The target is an HPt domain-containing protein from Candidatus Roizmanbacteria.

Target sequence: MPVDLNEYKQLYLETASDKLSEMTDLLSAVEQRHDPKAQADFHRLAHSIKSQSLVMGYYQLGLAGKILEALFRAVQKDQIKLDTNIFEIIKKTLNAMNQSLISIQSQQGELNLSHEIQSLEEHTKIRLLDP

Starting nanobody binder, numbered sequentially rather than by an antibody scheme: DVQLVESGGGLVQPGGSLRLSCAYSGSTRSIIEMDWYRQAPGKERELVAGIDLLGSVFADSTNYADSVKGRFTISRDSAKNTVYLQMNSLKPEDTAVYYCNALTVRNYQVSDYWGQGTQVTVSS

Co-folded model of the target and the binder:
């Protein structure tokens, strides 16, 4: 349909940047206080990033959002415990997602996030596909 | 490639029920998520319900938009390659075109696939 993708792109970038900033703050609350509300809010925002990125065609950002969503769903169900190493990987992933938004804003397209996604798979029980 | 075909839409009175089906075919082993979206006239497309197929470590996980929790149920019959959306206690606000979406992954490359949609109309 003849939608001006530049208008949607700017709205996406602003809202995604706000969500990543909030997720960073929520991650600190989870790390420091094991806050269940922060866990749930992080999960909700990860889901939103995934959905909105996929609609825009930013598939690397969408996949990063999906694995973070799955991770925090598992955390909420007490199926995965976050240790210091996993927290650091999540922080690096959020930073890489932010850099990807900056790259999109600069007309350079989204960044490849496969290293960050693979690192999450390797250090958690989350797998994209069945073994 | 994945093909999706929705069915089960129609006209129903408030308080009624419908069951939507999404038959999927093709490269189905690459699917990591199946979702139902809806789009009402003049509104943005919104996620209604999803079923997460990430790795067998966890049972299939479902999620729902707040507006449909307790009324809608997503389920999967893998033997029939079909995802269902059971919609109970329907309200006029549920009127929309409902779309099935499949998210697929190959070597960390993502594709998604959409059906053509099925109309649900809730009216007296």
């Amino acid at each position: 349909m003849p939608v001006d993708l530049n208008e949607y792109k700017q709205l996406y970038l602003e809202t995604a940047s706000d969500k990543l900033s909030e997720m960073t703050d929520l991650l600190s609350a989870v790390e420091q206080r094991h806050d269940p509300k922060a866990q749930a809010d992080f999960h909700r925002l990860a889901h939103s990033i995934k959905s909105q990125s996929l609609v825009m065609g930013y598939y690397q950002l969408g996949l990063a959002g999906k694995i973070l969503e799955a991770l925090f769903r598992a955390v909420q169900k007490d199926q995965i415990k976050l240790d210091t190493n996993i927290f650091e990987i999540i922080k690096k992933t959020l930073n890489a997602m932010n850099q990807s938004l900056i790259s999109i804003q600069s007309q350079q397209g989204e960044l490849n996030l496969s290293h960050e996604i693979q690192s999450l798979e390797e250090h958690t029980k989350i797998r994209l596909l069945d073994p | 490639d994945v093909q999706l075909v929705e069915s089960g839409g129609g006209l129903v009175q408030p308080g009624g029920s419908l069951r939507l089906s999404c038959a999927y075919s093709g490269s189905t082993r690459s699917i990591i998520e199946m979702d139902w979206y809806r789009q009402a006239p003049g509104k943005e497309r919104e996620l209604v319900a999803g079923i997460d197929l990430l790795g067998s470590v966890f049972a299939d996980s479902t999620n729902y938009a707040d507006s449909v929790k307790g009324r809608f149920t997503i389920s999967r019959d893998s033997a029939k390659n079909t995802v269902y959306l059971q919609m109970n206690s329907l309200k006029p606000e549920d009127t929309a075109v409902y779309y099935c979406n499949a998210l697929t992954v190959r070597n960390y490359q993502v594709s998604d696939y959409w059906g053509q949609g099925t109309q649900v109309t809730v009216s007296s």

All structures and outcomes here are computed rather than measured, so real binding may differ.

Does V110A leave the binder binding better or worse than the starting design? Far better, by prediction, and the variant becomes the reference, the design on which further mutations are made. In the binder's CDR3 loop, Val110 rests against target Tyr59 and Leu63, whereas alanine touches only Leu63. Binder Gln109 gains a hydrogen bond to target Gln60, and binder Asp52 a salt bridge to target Arg73. The smaller side chain may let the binder settle more comfortably.

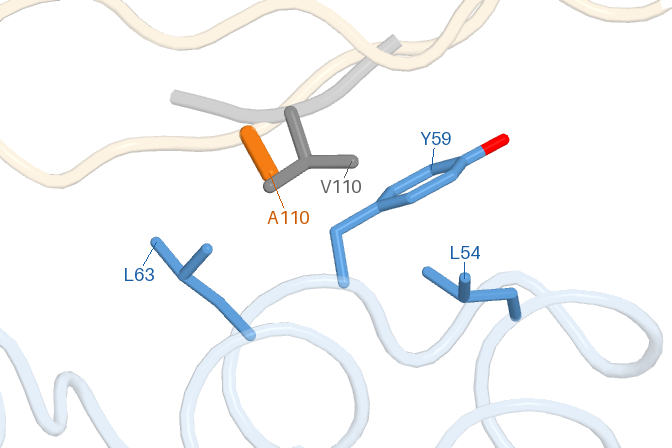
V110A is shown with the old side chain gray, the new one orange, and target Leu54, Tyr59 and Leu63 blue. Only one of the repeated predictions is pictured each time, with dashes for its possible hydrogen bonds; the discussion ignores those that don't recur across predictions.

Is the interaction likely to be reinforced by G55P? Yes, it is predicted to be reinforced, and the mutation is kept. Gly55 in the binder's CDR2 only grazes target Asp130, while proline lies along the target loop from Arg127 to Asp130. Its ring adds contact surface and probably steadies the binder's backbone.

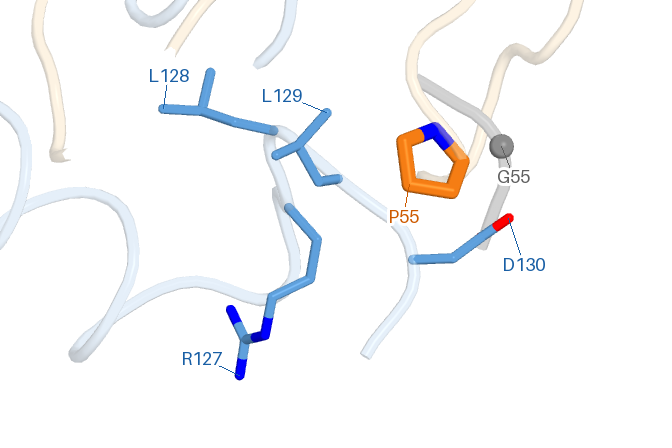
G55P is shown beside target Arg127, Leu128, Leu129 and Asp130.

Does L54V + P55F bring about stronger binding than the reference? No, predicted binding weakens greatly, and the pair is dropped. Binder Val54 keeps leucine's contacts with target Lys66 and Leu128, but binder Phe55 meets target Asp130 and Pro131, leaving Arg127 through Leu129. Losing proline's fit is a plausible cause, although neither mutation is tested alone.

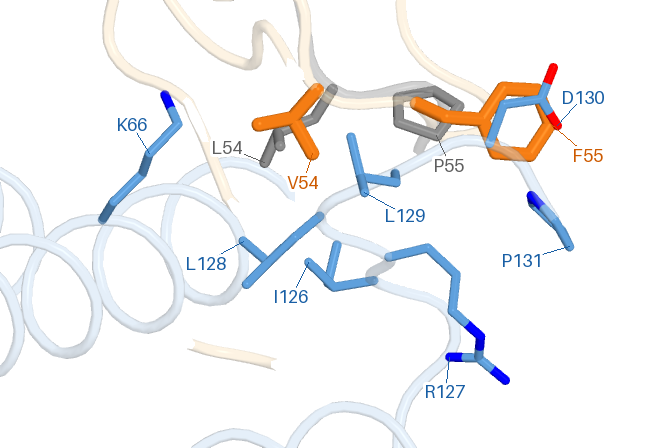
L54V + P55F is shown with target Lys66 and Ile126 through Pro131.

Is binding better or worse with P55G + V57S? Far worse in the model, so the reference stands. Binder Gly55 makes a backbone hydrogen bond to target Arg127 but gives up proline's broad contact. Binder position 57 stays peripheral, brushing target Gln79 before and Lys125 after. This again suggests that the proline matters, though the serine may contribute.

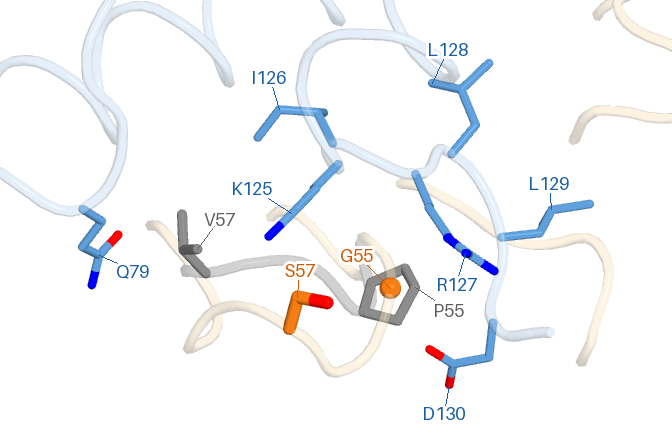
P55G + V57S is shown with target Gln79 and Lys125 through Asp130.

Is E33D + D112N likely to strengthen the interaction? No, it is expected to undermine it, and the pair is set aside. In the binder's CDR1, Asp33 preserves glutamate's salt bridges to target Lys50 and Lys66. In CDR3, binder residue 112 still touches target Tyr59, but its hydrogen bond moves from there to the backbone of target Leu54. Binder Ile32 also lets go of target Lys66. This trial alone cannot apportion the loss.

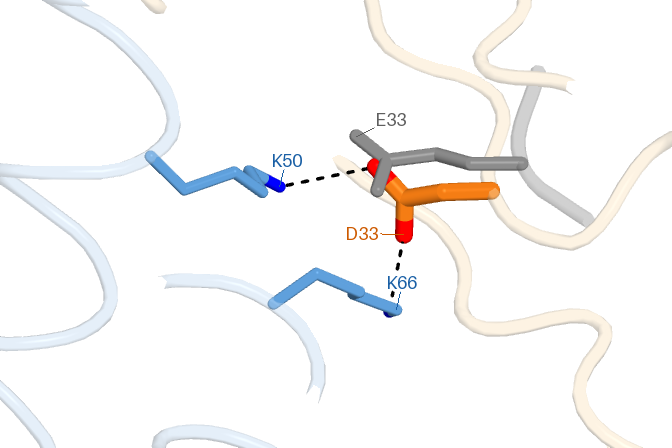
E33D is shown with target Lys50 and Lys66.

Does E33D alone produce stronger binding? No, computed binding weakens sharply, and the reference is unchanged. The salt bridges to target Lys50 and Lys66 survive, but the shorter side chain puts its negative charge near target Glu69, and binder Ile32 loses its backbone hydrogen bond to target Lys66. Repulsion and a shifted loop may both play a part.

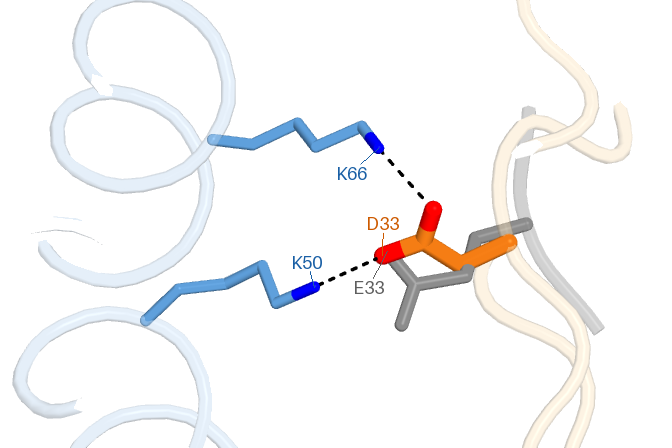
E33D on its own is shown beside target Lys50 and Lys66.

Does E33D + D112V leave binding better or worse than the reference? Better, by prediction, and both mutations are carried forward. Binder Asp33 again pairs with target Lys50 and Lys66, while binder Val112 lies against target Tyr59 without aspartate's hydrogen bond. Binder Asp35 gains a salt bridge to target Lys50, and binder Tyr37 a hydrogen bond to the backbone of target Ser51. Since E33D alone is harmful, the gain points to valine, whose nonpolar surface may suit the tyrosine ring.

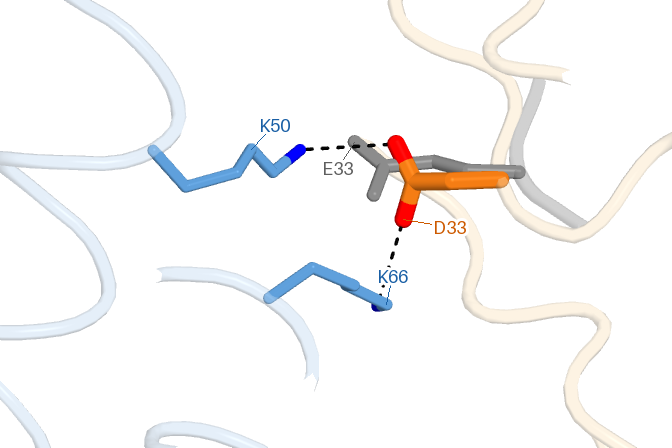
The E33D mutation of this pair is shown with target Lys50 and Lys66.

Is the interaction likely to be reinforced by D33S? No, it is predicted to stay about as it is, so binder Asp33 remains. Serine gives up the salt bridges to target Lys50 and Lys66 and scarcely reaches either residue. Those bridges apparently bring little net benefit, perhaps because pairing charges means stripping water from them.

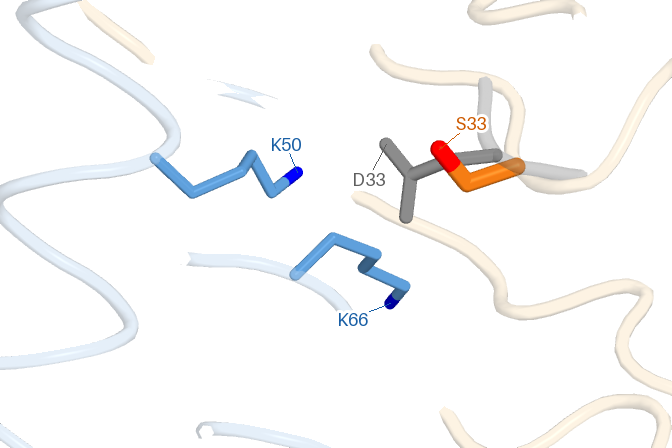
D33S is shown with target Lys50 and Lys66.

Does D52E + L54P make binding stronger? No, modelled binding is much weaker, and neither mutation is kept. Binder Glu52 retains the salt bridge to target Lys66 but not to Arg73. Binder Pro54 touches target Asp130 in place of Lys66 and Leu128, and the neighboring binder Pro55 loses most of its hold on the target loop. Consecutive prolines may distort CDR2, though the longer acid could also matter.

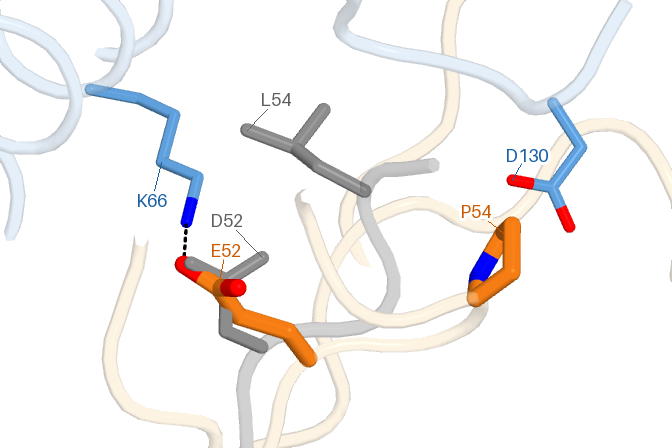
D52E + L54P is shown near target Lys66 and Asp130, with the old binder laid onto the new pose.

Does the binder fare better or worse with I32L? Far worse in predicted binding, so binder Ile32 stays. Both isomers touch target Leu128, so the direct contact does not explain the result. The effect may be indirect: binder Asp33 and Asp52 end up near the like-charged target Glu69, and binder Pro55 slips off target Arg127 and Leu128.

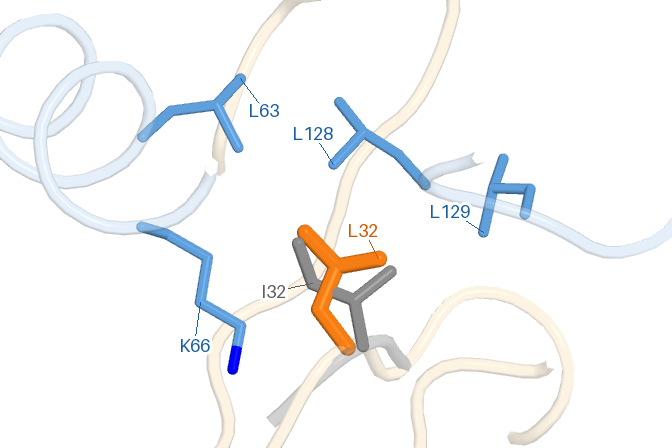
I32L is shown among target Leu63, Lys66, Leu128 and Leu129.

Is S30P + A110R likely to reinforce the interaction? No, it is expected to undermine it severely, and the pair is discarded. In the reference, binder Ser30 skims target Leu129, while binder Ala110 nestles against target Tyr59 and Leu63, its backbone hydrogen bonded to Gln60. The variant cannot be placed reliably, so its contacts are unknown. Arginine may be too bulky where alanine outperforms valine, but proline could also disturb CDR1.

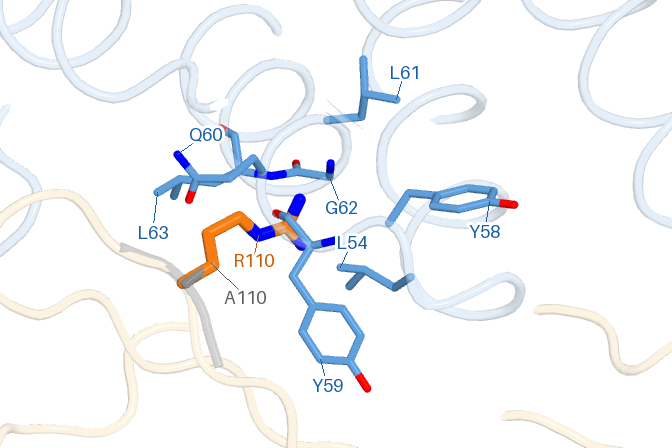
A110R is shown near target Tyr59, Gln60 and Leu63, with the variant laid onto the earlier design's pose.

Does F58L bring about stronger binding? No, predicted binding roughly matches the reference, which is retained. Phe58 in the binder's CDR2 covers target Arg73, Ala74, Lys77 and Gln79. Leucine meets target Ala70 and Ala74, and binder Ser61 gains a hydrogen bond to target Arg73. The aromatic ring seems dispensable.

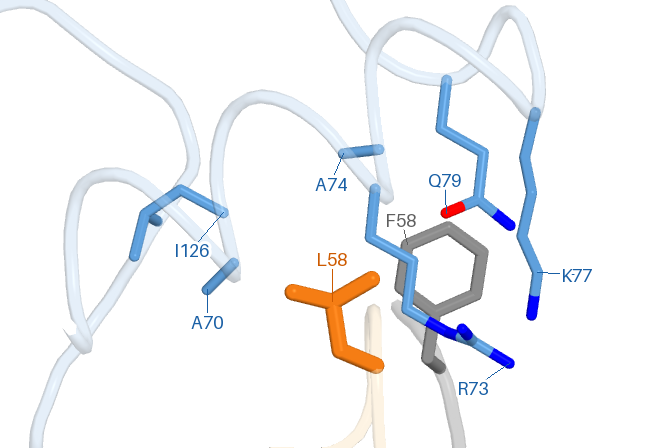
F58L is shown with target Ala70, Arg73, Ala74, Lys77 and Gln79.

Does D52I leave binding better or worse? Far worse, by prediction, and it is rejected. Binder Asp52 forms salt bridges with target Lys66 and Arg73, which isoleucine cannot do. The model finds no dependable arrangement for the variant, but a nonpolar group plausibly suits this positive patch poorly.

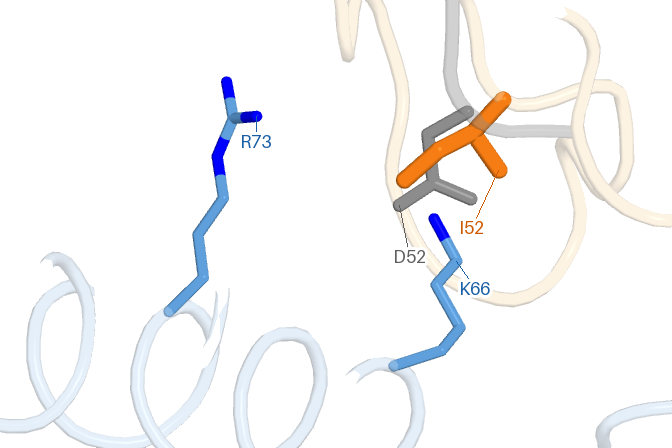
D52I is shown with target Lys66 and Arg73.

Is the interaction likely to gain from L103K + Q109G? No, a large loss is predicted, and the reference holds. Beforehand, binder Leu103 leans on target Leu54 and Lys66, and binder Gln109 hydrogen bonds to target Asn112 and Ser114. The new complex is too uncertain to interpret. Lysine might repel target Lys66, while glycine removes a polar side chain and may loosen CDR3.

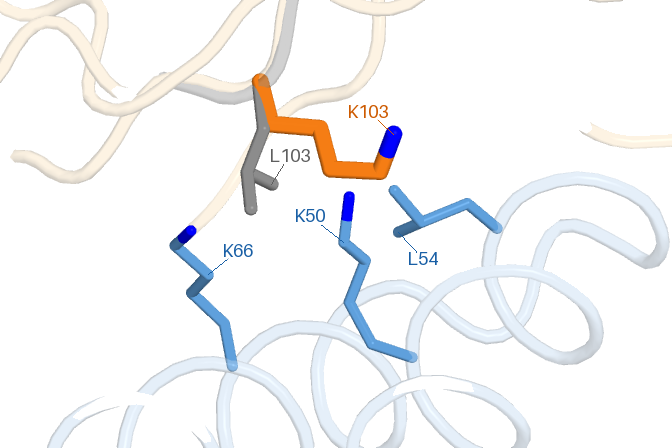
L103K is shown near target Lys50, Leu54 and Lys66, with the variant laid onto the earlier design's pose.

Does L54D + Q109W yield stronger binding? No, computed binding weakens, and the pair is dropped. Binder Asp54 loses leucine's close fit against target Lys66 and Leu128, and binder Pro55 loses much of its contact too. Binder Trp109 rests on target Gln60 and Asn112 without glutamine's hydrogen bonds. Either change could account for the decline.

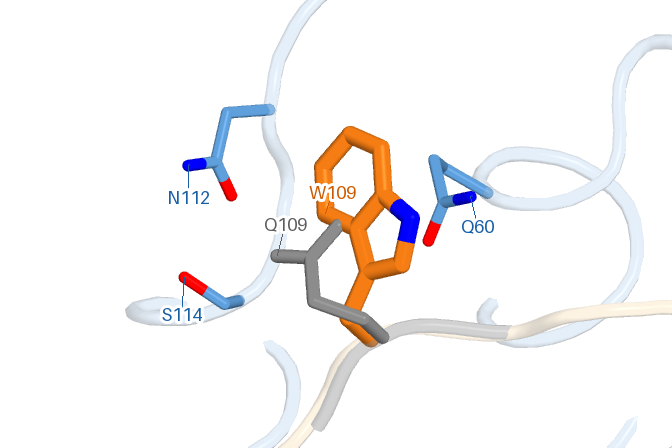
Q109W is shown with target Gln60, Asn112 and Ser114.

Is binding better or worse with D33V + F58P? Better in the model, and the variant becomes the reference. Binder Val33 gives up the salt bridges but still touches target Lys66, while binder Pro58 sheds phenylalanine's contacts and merely brushes target Arg73. Binder Ser56 now meets target Ile126 and hydrogen bonds to the backbone of target Arg127. A reshaped CDR2 may be responsible, but neither mutation can be credited separately.

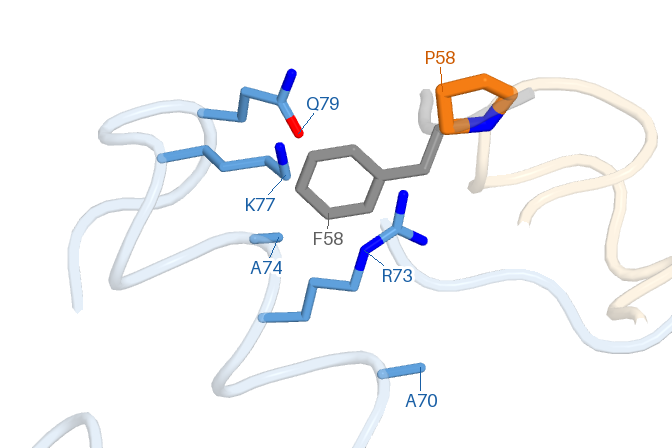
F58P is shown with target Ala70, Arg73, Ala74, Lys77 and Gln79.

Is Y108V likely to reinforce the interaction? No, it is predicted to undermine it greatly, so binder Tyr108 stays. This CDR3 tyrosine spans target Ser114, Ile117, Gln118, Glu121 and Leu128 and hydrogen bonds to Glu121. Valine reaches only target Ser114 and Ile117, suggesting that this surface needs the ring's reach, its hydroxyl or both.

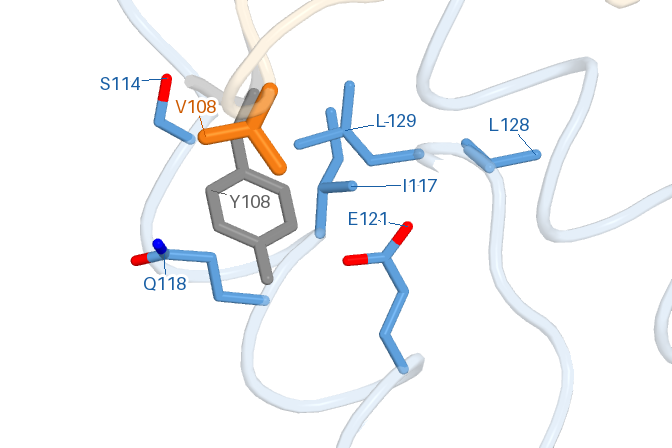
Y108V is shown with target Ser114, Ile117, Gln118, Glu121 and Leu128.

The best design overall carries E33V + G55P + F58P + V110A + D112V and is predicted to bind far better than the start.

Final sequence: DVQLVESGGGLVQPGGSLRLSCAYSGSTRSIIVMDWYRQAPGKERELVAGIDLLPSVPADSTNYADSVKGRFTISRDSAKNTVYLQMNSLKPEDTAVYYCNALTVRNYQASVYWGQGTQVTVSS

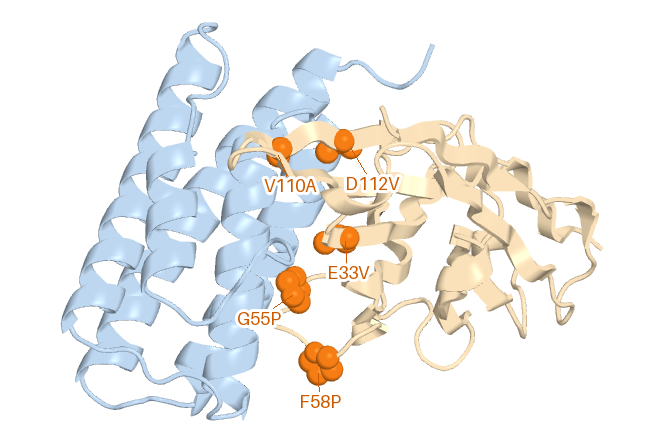
The whole final complex is shown with the target pale blue, the binder pale orange and the mutated side chains as orange spheres.

Against this target, the predictions favor a CDR3 with a large, hydrogen-bonding aromatic at binder position 108, reaching target Glu121. Near target Tyr59 and Leu63 they favor compact nonpolar side chains, namely binder Ala110 and Val112. In CDR2 they favor binder Asp52 facing target Lys66, with binder Leu54 and Pro55 along the loop around target Leu128, which binder Ile32 also touches. Binder Leu103 and Gln109 look worth keeping, although they, like binder Leu54, are changed only in pairs.

Binder positions 33 and 58 allow more freedom: neither a charge at the former nor an aromatic ring at the latter appears necessary, and valine and proline do well there together. The predictions disfavor shrinking binder Tyr108, making position 52 nonpolar and even exchanging Ile32 for leucine. With less certainty, they also argue against replacing binder Pro55, adding bulk at position 110 or putting a positive charge at position 103.